The target is a bacterial antibiotic biosynthesis monooxygenase.

Target sequence: MYAVTVTFQIHAEHLDAFLPLMHENAQTSLRDERGCHRFDVCTDPDQPGTVFLYELYDDRAAFDAHLASAHFKRFDAAVSDMIAAKHIATFAEVAS

Starting nanobody, numbered sequentially along the chain: QVQLQESGGGLVQPGSSLRLSCAASGFAFNVYIMHWVRQAPGKGPEWVSSISDDGSKINYATSVKGRFSISRDNPSKTLYLQMNSLRPEDSAVYYCAADPGYGGSRDVDNYQYRGQGTQVTVSS

This is the structural model for those sequences.
């Protein structure tokens, strides 16, 4: 398994528009990508504007296939101006 | 496994041109946004330019706009930076960086892959 974590800071005026788009991207990825096994979208009321993703793929090639997908490209284009900051980390080893 | 290797730096006079290259391997280069970032001695990293996966969206820092040109060749997995009209303030180590997107960012601390850099020195 190949893990990807993303922490977003979303502009406050965009959070209500961002979350439905992110949920749609997550659900489409789980439905349509054979190599996507998990896609959690995490929020916390005590951290408004913070959105955390936990994603699991077969391997790096499966993550790169996610990046190439039409649904990811539509999502990315729709949300690019809503994001104030992001941090991405990847993990080649997952024990579960 | 993932490698980004910059080349083409050197010592030049003000007003000169240089062309930087970044050779990529170990990932699907054609689906990543690519960036050039520079770091001068004693300074933090500075975003220079970005190019989308298909090359259709290009952005430059104000300090280099009109003088620098970013391009990519997806078949050869190579990123380029043409630097014209070089100034002493352009002196830095230049890095290429790969970004999976996720809403794009010019935050130089958050790119997924980064090369070792190539030194550019502009002095009279």
């Amino acid at each position: 398994m190949y893990a990807v974590t993303v922490t977003f800071q979303i502009h406050a005026e965009h959070l209500d528009a961002f979350l439905p788009l992110m949920h749609e991207n997550a659900q489409t990825s789980l439905r349509d990508e054979r190599g996507c096994h998990r896609f959690d979208v995490c929020t916390d009321p005590d951290q408004p504007g913070t959105v955390f993703l936990y994603e699991l793929y077969d391997d790096r090639a499966a993550f790169d296939a996610h990046l190439a997908s039409a649904h990811f490209k539509r999502f990315d284009a729709a949300v690019s101006d809503m994001i104030a900051a992001k941090h991405i980390a990847t993990f080649a080893e997952v024990a579960s | 496994q993932v490698q980004l290797q910059e080349s083409g730096g050197g010592l030049v006079q003000p007003g000169s041109s240089l062309r930087l290259s970044c050779a990529a391997s170990g990932f699907a280069f054609n689906v990543y946004i690519m960036h050039w970032v520079r770091q001068a001695p004693g300074k933090g990293p500075e975003w220079v330019s970005s190019i989308s996966d298909d090359g259709s969206k290009i952005n430059y820092a104000t300090s280099v706009k009109g003088r620098f040109s970013i391009s990519r060749d997806n078949p050869s997995k190579t990123l380029y930076l043409q630097m014209n009209s070089l100034r002493p303030e352009d002196s830095a180590v230049y890095y290429c960086a790969a970004d999976p997107g996720y809403g794009g960012s010019r935050d130089v601390d958050n790119y997924q892959y980064r090369g070792q850099g190539t030194q550019v020195t502009v002095s009279s």

All structures and effects on binding described here are computed predictions, not laboratory measurements.

The first mutant carries P100->S in CDR3, where the proline rests against target F63, L67 and I88. It is predicted to roughly match the starting design, which is retained. Serine keeps the contacts with F63 and L67 but loses I88, suggesting that this particular contact contributes little.

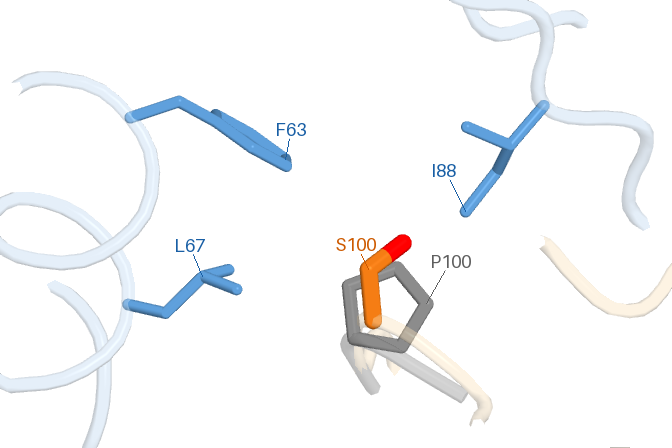
P100->S is shown with target F63, L67 and I88, with the old side chain gray, the new one orange and the target residues blue. Dashes in these pictures mark polar contacts in a single prediction; the discussion ignores those that don't recur across predictions.

Q112->Y replaces a CDR3 glutamine lying against target T90. Put simply, the mutant is expected to stick about as before, and it is not kept. Tyrosine preserves the T90 contact and adds a hydrogen bond to target Y2, apparently for no net benefit.

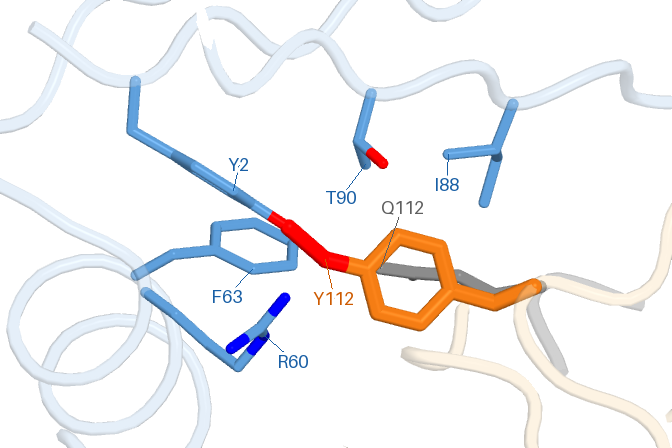
Q112->Y is shown with target Y2, R60, F63, I88 and T90.

P100->F puts an aromatic ring in place of the proline that meets target F63, L67 and I88. After this mutation, predicted affinity falls below that of the best design so far, so proline stays. Phenylalanine touches the same residues and also target T90, but may be too bulky to sit comfortably.

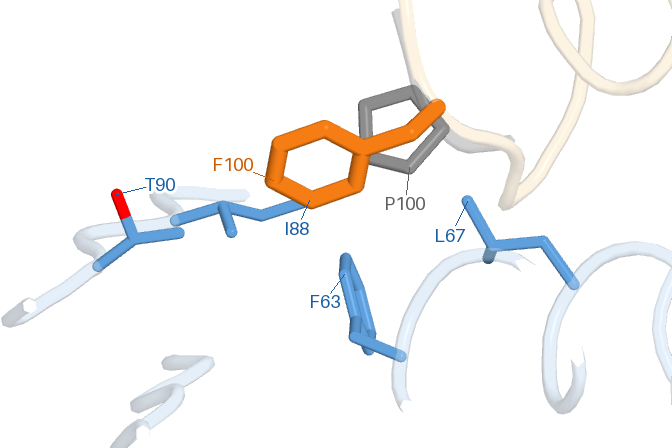
P100->F is shown beside target F63, L67, I88 and T90.

In CDR1, Y32->W changes a tyrosine that hydrogen-bonds to target D64 and contacts both D64 and L67. For predicted binding, the mutation is detrimental and is discarded. Tryptophan keeps the hydrogen bond and lies against target F63 and L67, while binder Q112 gains a hydrogen bond to target T90. These contacts do not explain the loss.

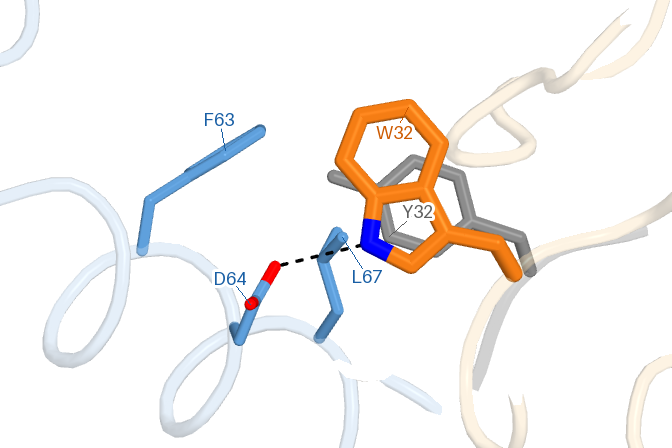
Y32->W is shown with target F63, D64 and L67.

G103->P alters a CDR3 glycine whose backbone hydrogen-bonds to target D76. According to the structural model, binding decreases, so glycine remains. Proline contacts target S80 and I83 but loses the hydrogen bond, plausibly because it lacks an amide hydrogen and restricts the backbone.

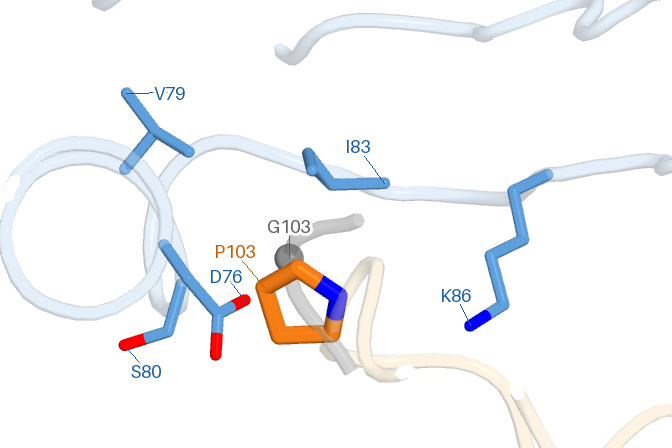
G103->P is shown among target D76, V79, S80, I83 and K86.

N110->S shortens a CDR3 residue that touches target K86 and H87 and hydrogen-bonds to the K86 backbone. The mutant is predicted to outperform the best design so far and takes its place. Serine retains only a contact with K86, and binder Y32 no longer nestles against target D64. The contacts alone do not account for the gain, although a smaller residue may let the loop settle more easily.

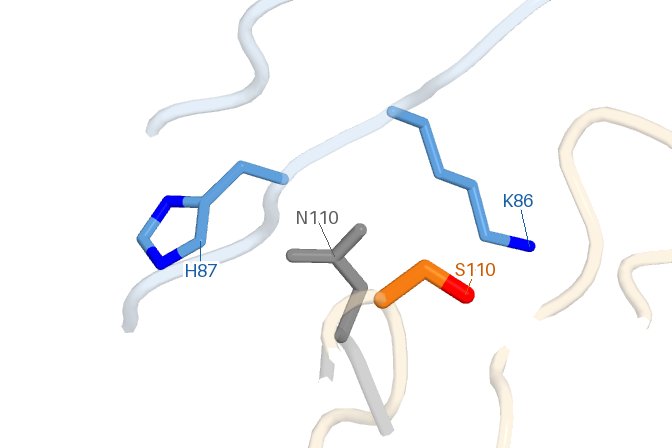
N110->S is shown next to target K86 and H87.

With S110 in place, D109->N removes a CDR3 charge that only grazes target H87. In short, the binder is expected to hold on much as before, and D109 stays. Asparagine is equally peripheral. Binder Y102 loses its hydrogen bond to target E55, which suggests that this bond is dispensable.

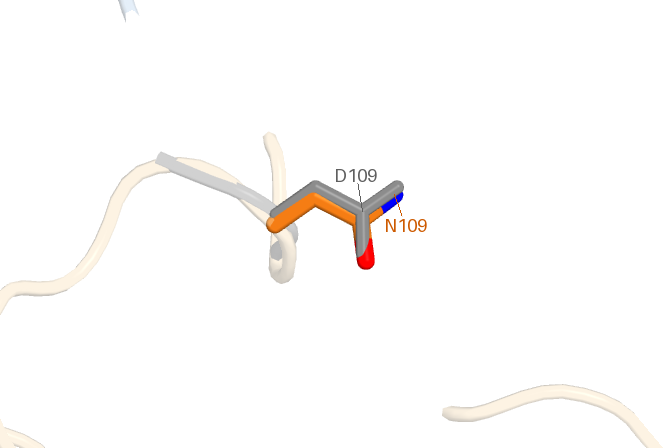
D109->N is shown with no target residue near enough to be drawn.

G103->T introduces a branched side chain where the glycine backbone now hydrogen-bonds to target D76 and K86. After this change, the binder shows a large loss in predicted affinity, and the mutant is dropped. Threonine makes neither bond and merely brushes target S80 and K86. Neighbouring binder Y102 gains a contact with K86 and loses its bond to target E55. Branching close to the backbone probably disturbs a conformation that glycine adopts readily.

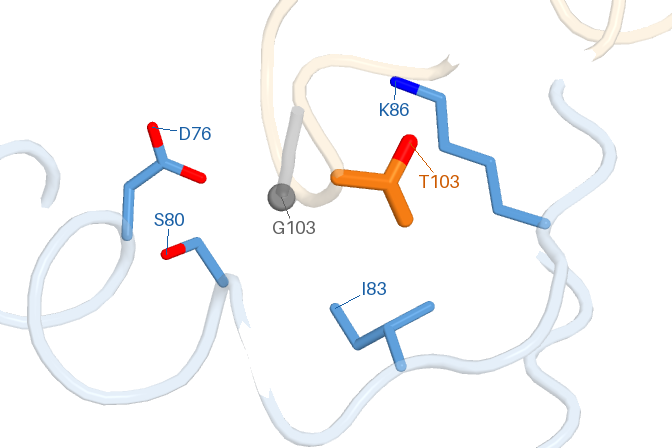
G103->T is shown with target D76, S80, I83 and K86.

A28->H enlarges a CDR1 alanine that sits against target D64 and forms a backbone hydrogen bond with it. For binding, the change is computed to be detrimental, so alanine is kept. Histidine still touches D64, but the backbone bond disappears, as do the bond from binder Y32 to D64 and the contact of binder V2 with target R60. The ring may shift this edge of the nanobody away from the target helix.

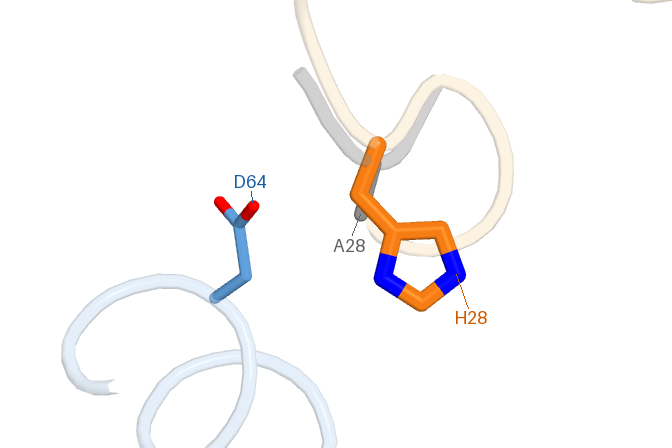
A28->H is shown beside target D64.

Y102->L replaces a CDR3 tyrosine that contacts target V6, F8, F72 and I88, hydrogen-bonds to E55 and bonds through its backbone to D76. The model indicates increased binding, and L102 is carried forward with S110. Leucine lies against target F8, F72, F75 and D76 and keeps the backbone bond, while binder G103 exchanges its bond to D76 for one to target S80. A compact nonpolar side chain seems to suit this phenylalanine-rich pocket better than a longer one with a polar tip.

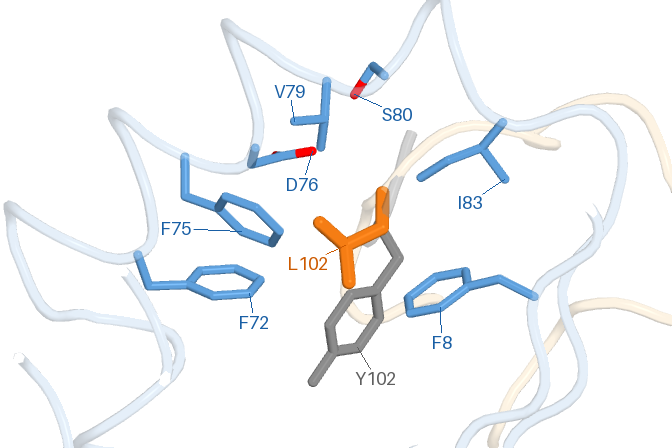
Y102->L is shown among target F8, F72, F75, D76 and their neighbours.

Q112->L places a nonpolar side chain where glutamine touches target T90. Compared with the best design so far, the mutant is predicted to bind better, and it is adopted. Leucine keeps T90 and also reaches target I88, probably covering hydrophobic strand surface that the polar amide suits less well.

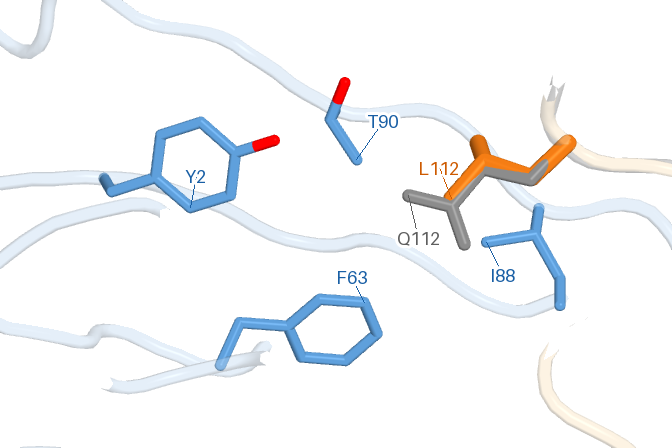
Q112->L is shown with target Y2, F63, I88 and T90.

A28->K brings a positive charge to the CDR1 position that touches target D64 and bonds to it through the backbone. Put simply, the predicted grip is about the same, and alanine stays. Lysine preserves both interactions but forms no salt bridge. Its flexibility may let it avoid the disruption seen with histidine.

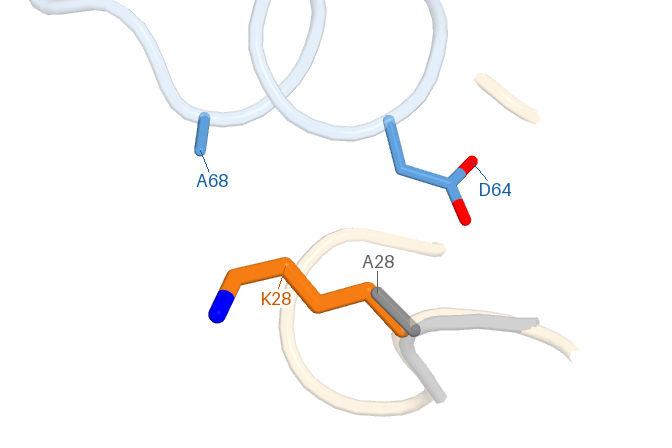
A28->K is shown near target D64 and A68.

L102->Y restores the original tyrosine where leucine contacts target F8, F72, F75 and D76. After the reversion, the binder shows a loss in modelled affinity, so leucine remains. Tyrosine keeps the backbone bond to D76 and touches target F8, F72, K86 and I88, but misses F75. This supports a better fit for leucine, now with binder L112 present as well.

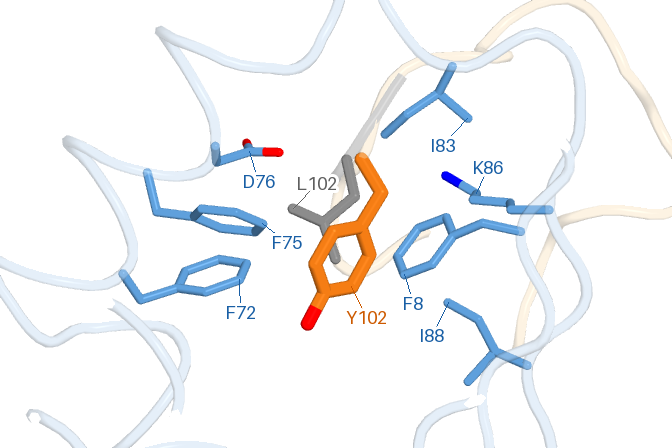
L102->Y is shown with target F8, F72, F75, D76, I83, K86 and I88.

In CDR2, D53->L replaces an aspartate that forms a salt bridge with target K73. For predicted binding, the mutation is neutral and is not taken forward. Leucine hardly reaches K73, so the bridge appears to add little, as is common for charge pairs exposed to water.

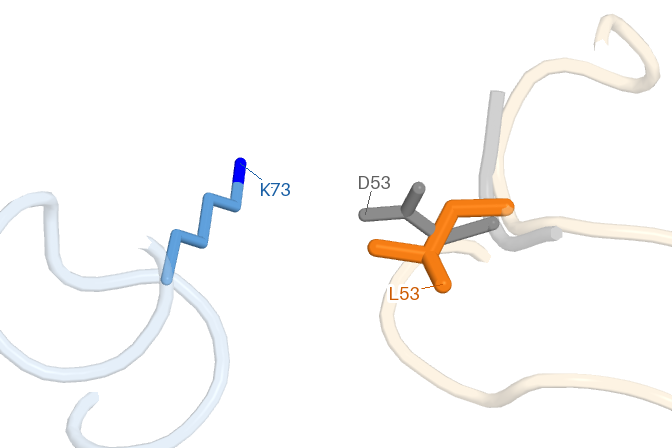
D53->L is shown beside target K73.

G26->Q adds a side chain to a CDR1 position in only marginal contact with target R60. According to the model, binding is essentially unaffected, and glycine is retained. Glutamine is just as marginal, probably lying too far out to matter.

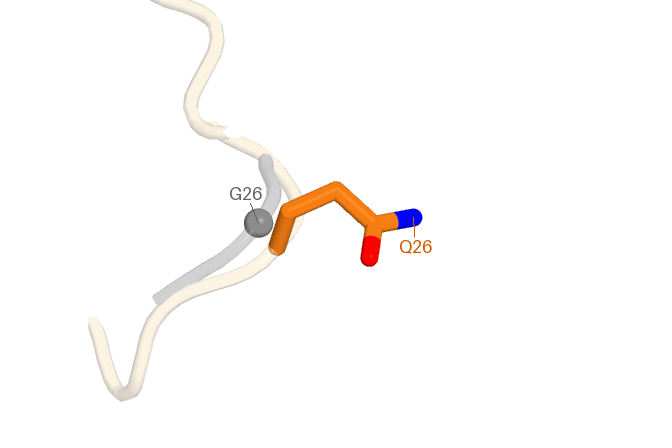
G26->Q is shown without target residues, none being close enough to draw.

L112->D puts a carboxylate where leucine covers target I88 and T90. The mutant is predicted to fall far short of the best design so far and is rejected. Aspartate loses I88 and only skims T90, and a new hydrogen bond from binder Y32 to target R60 does not compensate. A short, charged group is likely costly beside a surface that tolerates glutamine and tyrosine and favors leucine.

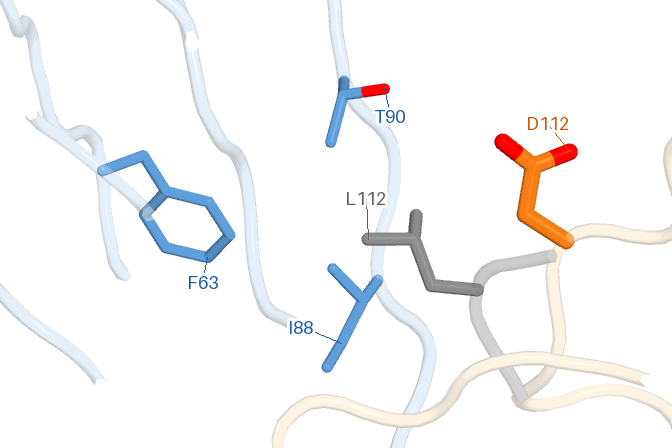
L112->D is shown with target F63, I88 and T90.

G103->M adds a long, flexible side chain where the glycine backbone hydrogen-bonds to target S80 and K86. In plain terms, the binder is expected to stick less tightly, so glycine stays. Methionine contacts target I83, A85 and K86 but forfeits both bonds. As with proline, side-chain contacts seem unable to replace the backbone bonding that glycine allows.

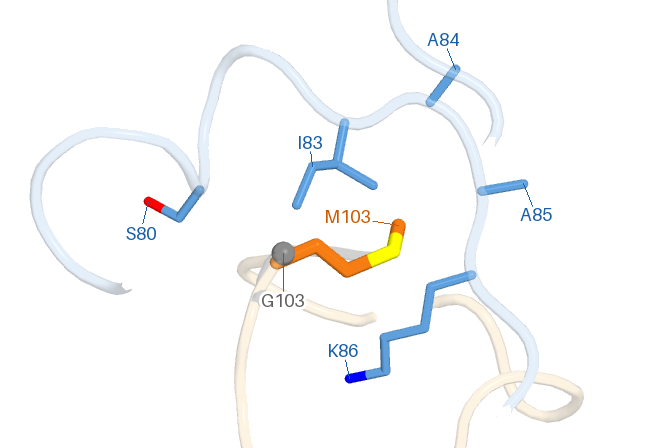
G103->M is shown among target S80, I83, A84, A85 and K86.

The best design overall is N110->S + Y102->L + Q112->L. It is predicted to bind far better than the starting nanobody, and its interface is modelled with confidence.

Final sequence: QVQLQESGGGLVQPGSSLRLSCAASGFAFNVYIMHWVRQAPGKGPEWVSSISDDGSKINYATSVKGRFSISRDNPSKTLYLQMNSLRPEDSAVYYCAADPGLGGSRDVDSYLYRGQGTQVTVSS

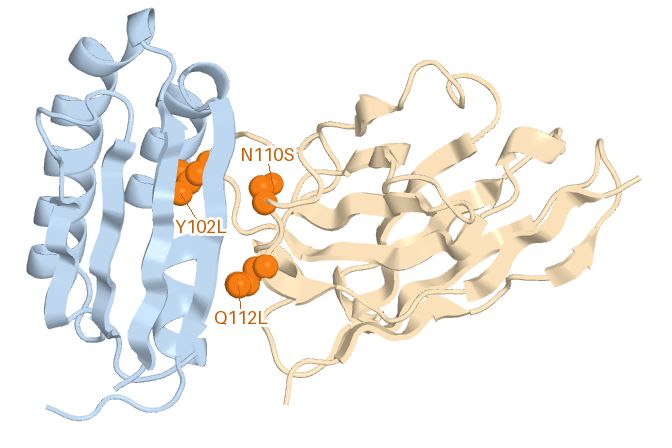
The final complex is shown with the target pale blue, the binder pale orange and the side chains that differ from the start as orange spheres.

The predictions favor a binder whose CDR3 combines well-fitted hydrophobic side chains with backbone hydrogen bonds. Leucine at 102 suits the pocket of target F8, F72 and F75, and leucine at 112 covers target I88 and T90. Binder G101, L102 and G103 bond through their backbones to target K86, D76 and S80, with glycine preferred to every alternative tried at 103. At 110, serine is favored over asparagine. In CDR1, A28 and Y32 hold target D64, while binder V31, Y32 and P100 gather around target L67.

The predictions disfavor replacing binder G103, especially with threonine, and strongly disfavor aspartate at 112. Larger rings also fare poorly at several sites: histidine at 28, tryptophan at 32, phenylalanine at 100 and tyrosine at 102. The mutations tried at binder positions 26, 53 and 109 make little difference, so close fit and an undisturbed CDR3 backbone appear to matter more for this target than peripheral charges or extra contacts.